The target is the lysozyme inhibitor LprI-like N-terminal domain-containing protein from the Telluria group: MIKRLLHILMAGLVASSTLAAAQEYRCNRAGIQPELEACAADDFKKADKELNATWQALLRKEAEDKVFTAKLRTAQKAWLAFRDAELEAHFACDSDNSRVCWGSMEGMSYLMRKRDLTQQRTKMLKDMLERGHGHYQ

The starting design is a 94-residue minibinder: SPEVLDEEEIKQIVEALESIGGLDDEEGFRKMFESAEEQGLPGSLEELEELYKFMKANKDEIMLYTENEEIVDKFIAFLKEKVKEAEAEEEAAQ

Modelled complex:
Amino acid sequence: MIKRLLHILMAGLVASSTLAAAQEYRCNRAGIQPELEACAADDFKKADKELNATWQALLRKEAEDKVFTAKLRTAQKAWLAFRDAELEAHFACDSDNSRVCWGSMEGMSYLMRKRDLTQQRTKMLKDMLERGHGHYQ
Amino acid sequence: SPEVLDEEEIKQIVEALESIGGLDDEEGFRKMFESAEEQGLPGSLEELEELYKFMKANKDEIMLYTENEEIVDKFIAFLKEKVKEAEAEEEAAQ
Repeated sequence: MIKRLLHILMAGLVASSTLAAAQEYRCNRAGIQPELEACAADDFKKADKELNATWQALLRKEAEDKVFTAKLRTAQKAWLAFRDAELEAHFACDSDNSRVCWGSMEGMSYLMRKRDLTQQRTKMLKDMLERGHGHYQ
Repeated sequence: SPEVLDEEEIKQIVEALESIGGLDDEEGFRKMFESAEEQGLPGSLEELEELYKFMKANKDEIMLYTENEEIVDKFIAFLKEKVKEAEAEEEAAQ
């Protein structure tokens, strides 16, 4: 459903999502730099799916505790803002050309760090899912 | 089993909604929908109803990715209106 919604929104925007598909590299861990970056993108996508599945499972388990779920949504929104800000700070560059600061590997390093932060949050949410929020002393 | 929402797709939806509804969200949504209808989208009343239900069921997760949560509620209200209009058109055609 989400891809269908995107299709409708994009059709209505007349946005220049060019139909000239940029050639995308596939992950090859023994490959060239663009193939290694594709691996980092795939790894992050997997981490994102695990976070979202854990998040939905936690909300379903705690659905009747409206105070906890409301506060947990606030915390998750703050964590998303934190992850974005942490990445921005970590890859800060005083130049329009990030290669002055980071070289050609910035994209891969960014995705690897984003994956790590996402996996750390998932671990925290899984701990809540397994132990319940009221068991921490 | 519920669909696991992809962060990049959610961000694209949010960015599109904020762009469409920028100055006048009701007018922006109307113009967007007219353009989509010219391309044959959504293809049926059933598809339009499913889009409305999807947005309603997932609004809290979608709202995580915007500071303008009101735009999500306004779009859902717009879709509800479009479902009612399409239902009335089908009844009038019988």

All structures and binding outcomes here are computed predictions, not measurements.

The site has two parts. The target's N-terminal segment presents hydrophobic Ile2, Leu5, Leu6, Ile8, Leu9 and Leu13. A more polar helical surface carries Asp48, Asn52, Gln56 and the basic Lys49, Arg73, Lys77, Arg83 and Lys114, along with Trp55 and Leu80. Each step makes a mutation in the template, the best binder so far.

## Step 1: Glu8Asn

Binder Glu8, in helix 1, only grazes target Lys114. The predicted effect of asparagine is negative, and the variant has no reliable placement. Losing a negative charge may reduce attraction to this basic region.

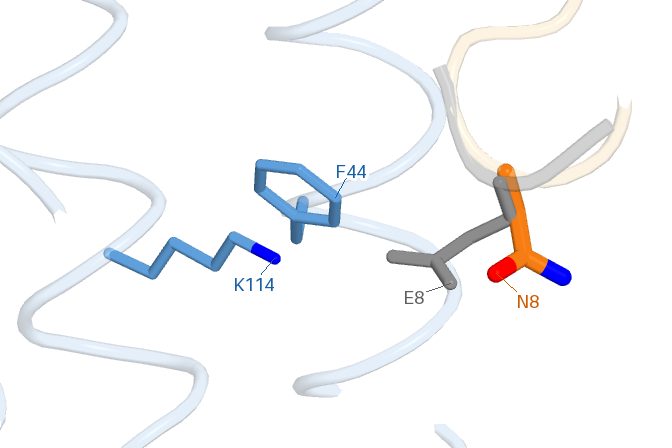
Glu8Asn overlaid on the template pose, with the old side chain gray, the new one orange, and target Phe44 and Lys114 blue. Throughout, dashed lines are the polar contacts of just the one model drawn; some don't hold up in repeat predictions, and the text doesn't count them.

## Step 2: Asp60Tyr

Tyrosine replaces Asp60 of binder helix 3, which lies against target Arg73 in a salt bridge. The modelled interface deteriorates. The docking becomes uncertain, plausibly because a bulky, neutral ring cannot replace the charge pair.

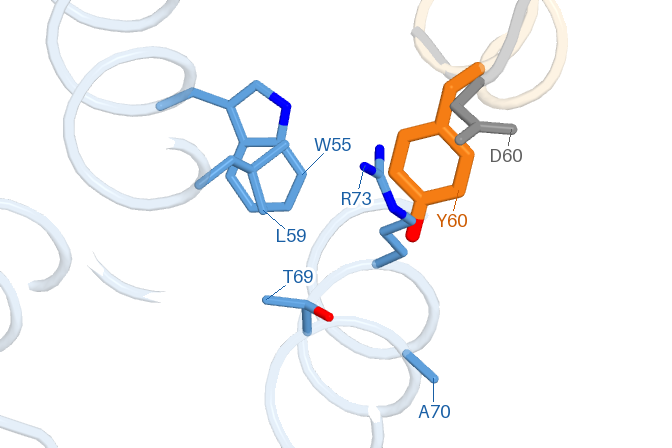
Asp60Tyr overlaid on the template pose, near target Trp55, Leu59 and Arg73.

## Step 3: Glu7Val

In binder helix 1, Glu7 forms salt bridges with target Arg83 and Lys114, and a backbone hydrogen bond with the like-charged Asp48. The valine variant is inferior by the score and cannot be placed with confidence. Losing the bridges probably outweighs any relief from repulsion.

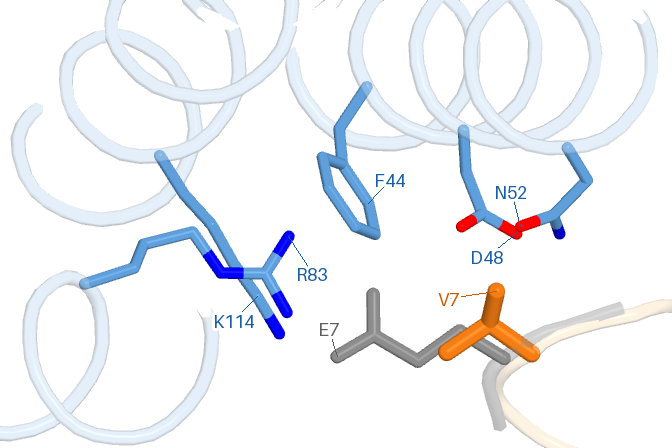
Glu7Val overlaid on the template pose, near target Asp48, Arg83 and Lys114.

## Step 4: Val4Asp

Val4, in the binder's opening loop, rests on target Lys49 and Ala53. With aspartate, the predicted effect is negative. No dependable pose emerges; the spot seems to prefer nonpolar packing to a charged partner for the lysine.

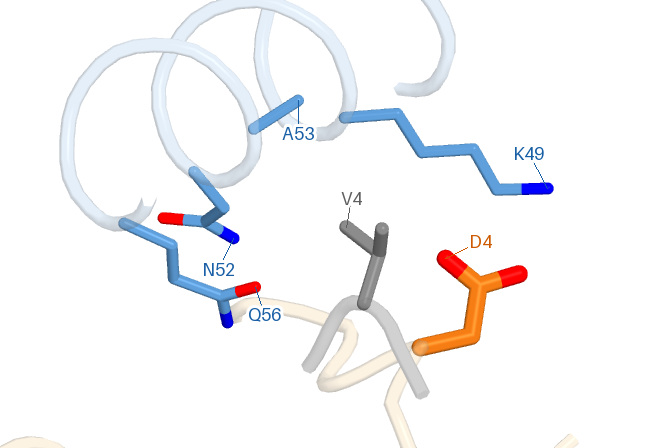
Val4Asp overlaid on the template pose, near target Lys49, Asn52 and Ala53.

## Step 5: Ile20Met

Ile20 of binder helix 1 contacts target Leu13. Methionine is inferior by the score, leaving the binding mode unresolved. Its longer, more flexible chain may be harder to accommodate.

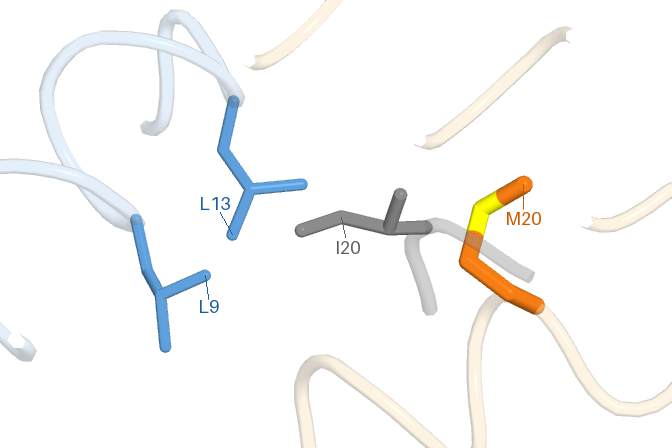
Ile20Met overlaid on the template pose, near target Leu9 and Leu13.

## Step 6: Glu50Ile

Binder Glu50, in helix 3, leans on target Met1. When it becomes isoleucine, the modelled interface deteriorates. The complex is too uncertain for its contacts to explain why.

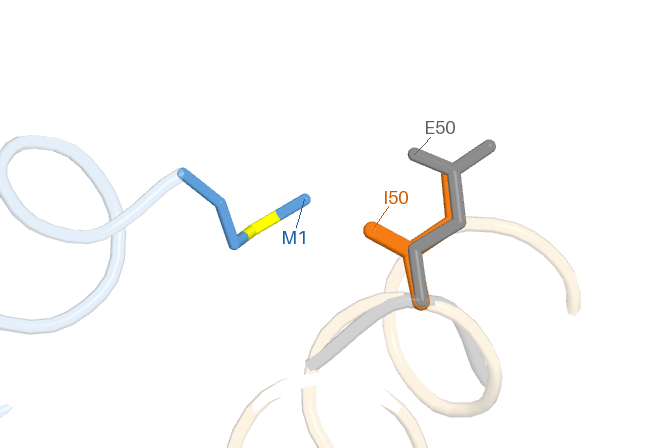
Glu50Ile overlaid on the template pose, beside target Met1.

## Step 7: Glu7Lys

This mutation reverses the charge of binder Glu7, the partner of target Arg83 and Lys114 and a neighbour of Asp48. The predicted effect is negative, and no trustworthy pose results. Together with valine, lysine suggests that pairing with the basic residues matters more than complementing the aspartate.

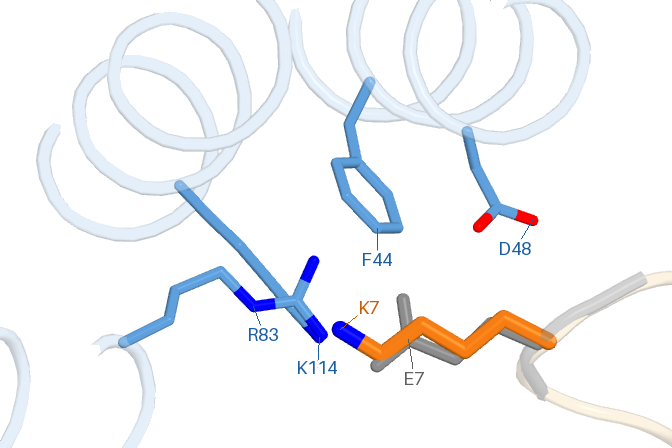
Glu7Lys overlaid on the template pose, near target Asp48, Arg83 and Lys114.

## Step 8: Met63Glu

Met63 of binder helix 3 makes only glancing contact with target Lys77. With glutamate, the modelled interface improves greatly, and this variant becomes the template.

Glu63 just reaches target Arg73 and Lys77, so the benefit probably comes from charge complementarity more than packing. Elsewhere, binder Ile20, Met32 and Ser35 gain contacts with target Leu9, Ile8 and Ala11, respectively. Binder Glu9 leaves target Lys3 and Leu6, and binder Lys11 no longer sits close to the like-charged target Arg83.

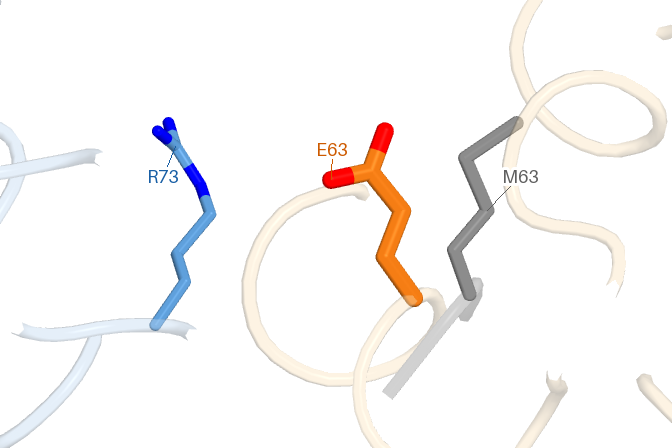
Met63Glu beside target Arg73.

## Step 9: Glu61Ser

Binder Glu61, also in helix 3, touches target Asn52 and Gln56 and hydrogen bonds to the latter. Serine is superior by the score and is carried forward with Glu63. It keeps the Asn52 contact, while binder Ala57 loses a backbone hydrogen bond to target Arg60. A small, neutral side chain may fit these amides more easily, though no new contact accounts for the gain.

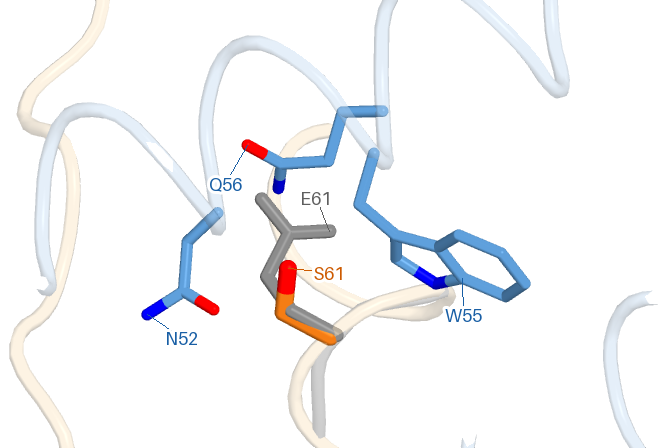
Glu61Ser with target Asn52, Trp55 and Gln56.

## Step 10: Ile20Val

Valine shortens binder Ile20, which sits against target Leu13. The predicted effect is about neutral, and the template stays. Val20 still reaches Leu13, suggesting that the extra carbon is dispensable. Binder Leu51 loses contact with target Ile8, and binder Asn58 its hydrogen bond to target Gln56, without evident cost.

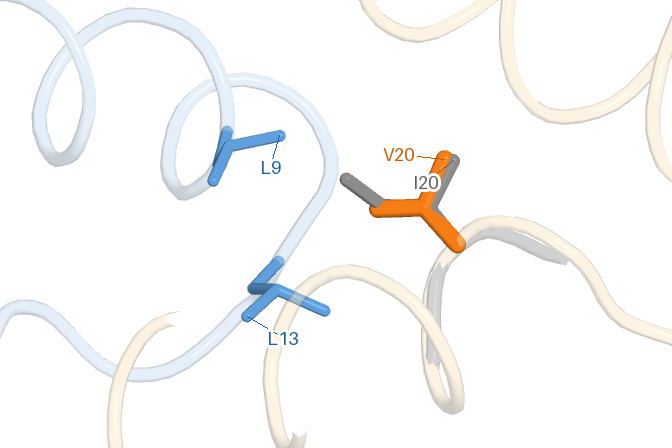
Ile20Val with target Leu9 and Leu13.

## Step 11: Asn58Lys

From binder helix 3, Asn58 hydrogen bonds to target Gln56. Lysine is far inferior by the score. It merely brushes Gln56, which also loses its bond to the backbone of binder Ala57. Binder Val4 and Ser61 lose their packing against target Ala53 and Asn52, respectively. Since step 10 tolerates losing the Asn58 bond, the likelier problem is wider disruption by a long, positive side chain.

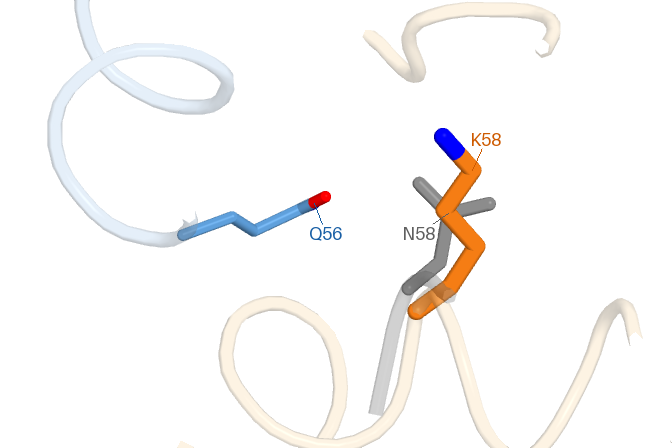
Asn58Lys beside target Gln56.

## Step 12: Leu5His

Leu5 in the binder's opening loop spans both parts of the site, touching target Ile2 and making a backbone hydrogen bond with target Asn52. The modelled interface deteriorates sharply with histidine.

His5 contacts and hydrogen bonds to Asn52 but leaves Ile2, and the pose shifts. Binder Ser61 gains a bond to Asn52, while binder Val4 parts from target Ala53, and binder Asp6 from target Asp48 and Lys49. A hydrophobic side chain here may keep the loop in register.

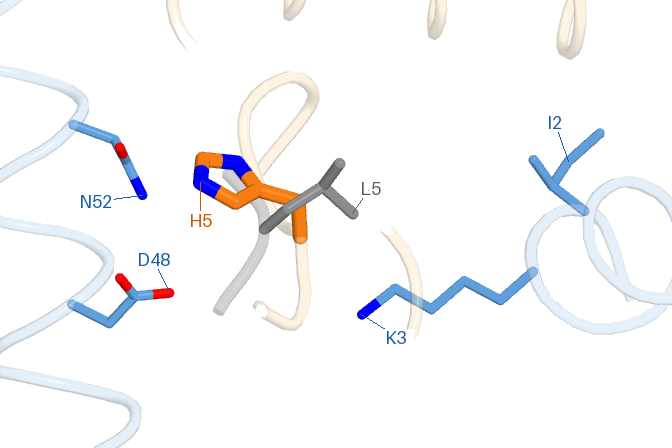
Leu5His with target Ile2, Lys3, Asp48 and Asn52.

## Step 13: Leu64Ile

Leu64 of binder helix 3 sits among target Trp55, Gln76, Lys77 and Leu80. Its isomer has a strongly negative predicted effect, and the docking is no longer reliable. Shape is the likely cause, as branching nearer the backbone may suit neither the pocket nor the helix.

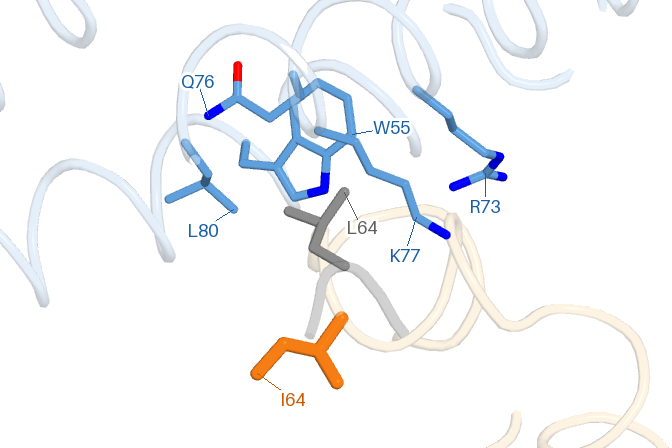
Leu64Ile overlaid on the template pose, near target Trp55, Gln76, Lys77 and Leu80.

## Step 14: Ser44Asn

Ser44, in the loop before binder helix 3, has no persistent target contact. Asparagine is roughly level by the score and is not kept. It makes no lasting contact either, which probably explains the tolerance, although binder Leu51 slips off target Ile8.

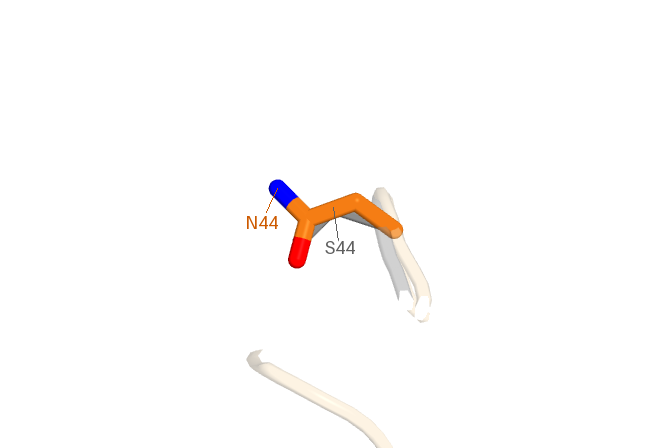
Ser44Asn, with no target residue near enough to draw.

## Step 15: Leu51Lys

Binder Leu51, in helix 3, lies against target Leu5 and Ile8. With lysine, the modelled interface deteriorates severely. The binder adopts a different pose, in which Lys51 has no stable target partner. The cost of burying a charge against hydrophobic residues is a likely reason.

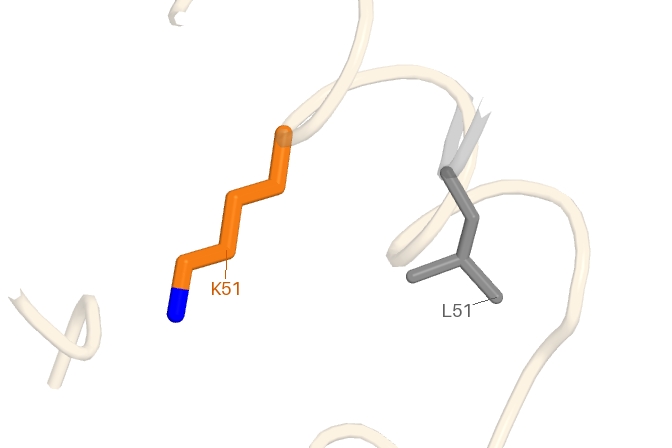
Leu51Lys, with the template binder overlaid on the new pose and no target residue near enough to draw.

## Step 16: Phe54Ile

The ring of Phe54, in binder helix 3, touches target Met1, Ile2 and Leu5. The predicted effect of isoleucine is positive, so it joins Ser61 and Glu63 in the template. Ile54 holds no consistent target contact, and binder Ile20 loses target Leu13. The contacts do not explain the gain.

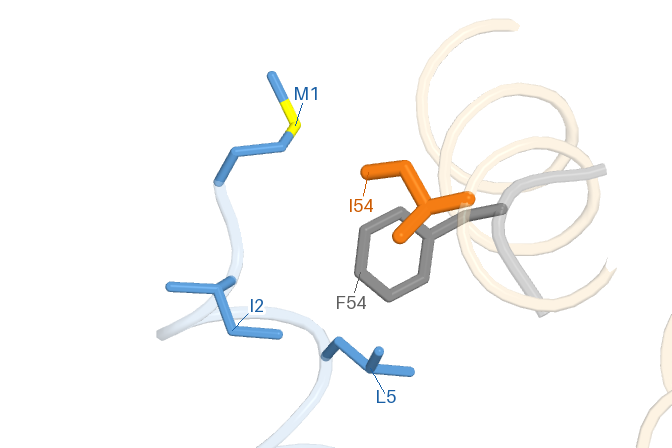
Phe54Ile with target Met1, Ile2 and Leu5.

## Step 17: Val4Asp

In the current template, binder Val4 contacts target Lys49, Asn52 and Ala53. Aspartate is far inferior by the score. Asp4 only skims Lys49, and binder Asn58 loses its bond to target Gln56. As in step 4, a carboxylate appears to be a poor substitute for nonpolar packing.

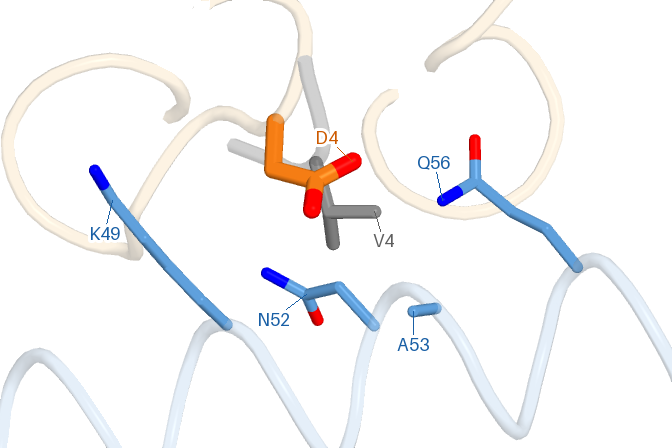
Val4Asp with target Lys49, Asn52, Ala53 and Gln56.

## Step 18: Ile20Ala

Binder Ile20 now lacks a regular target contact. Alanine leaves the modelled interface about as good as before and is not adopted. Ala20 is likewise disengaged. Binder Glu8 gains a salt bridge to target Lys45 and binder Glu50 a contact with target Leu5, while binder Pro42 leaves target Ile8. Position 20 seems to accept shorter side chains more readily than a longer one, though the templates differ.

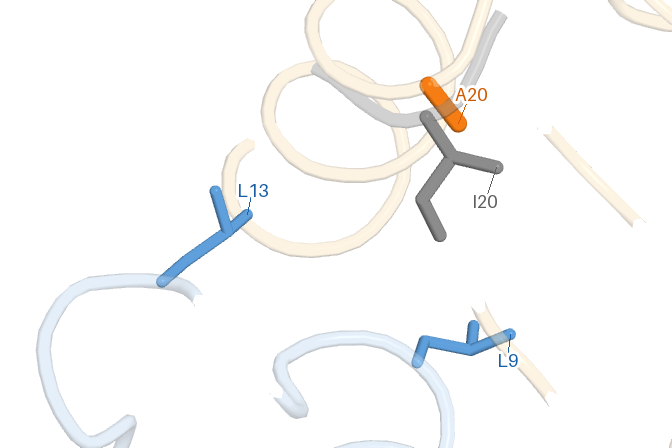
Ile20Ala with target Leu9 and Leu13.

## The final design

The best design comes from step 16 and carries Phe54Ile, Glu61Ser and Met63Glu: SPEVLDEEEIKQIVEALESIGGLDDEEGFRKMFESAEEQGLPGSLEELEELYKIMKANKDSIELYTENEEIVDKFIAFLKEKVKEAEAEEEAAQ

It is far superior to the start by the score, and its interface is predicted with confidence. In this model, binder Glu63 forms a salt bridge with target Arg73, and binder Ser61 hydrogen bonds to target Gln56.

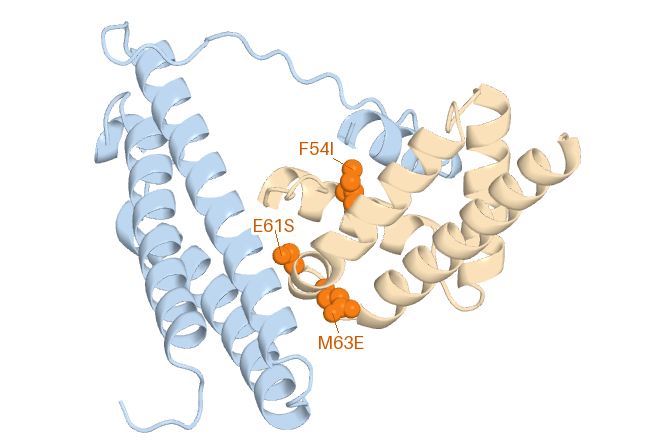
The final complex, with the target pale blue, the binder pale orange and the mutated side chains as orange spheres.

## What the target wants

Against the target's basic surface, the predictions favor acidic binder residues: Glu7 for Arg83 and Lys114, and Asp60 and Glu63 for Arg73. Near target Asn52 and Gln56, they favor compact, neutral polar residues, Asn58 and Ser61.

The favored nonpolar contacts are binder Val4 on target Lys49 and Ala53, binder Leu5 on target Ile2, binder Leu51 on target Leu5 and Ile8, and binder Leu64 by target Trp55 and Leu80. Binder Ile13, Ala16, Met32 and Phe75 cover target Leu9, but are untested. Isoleucine is preferred to phenylalanine at binder position 54, while position 20 tolerates smaller residues and 44 accepts asparagine.

The predictions argue against removing the binder's acids at 7, 8, 50 or 60, and against aspartate at 4, histidine at 5, methionine at 20, lysine at 51 or 58, and even isoleucine at 64.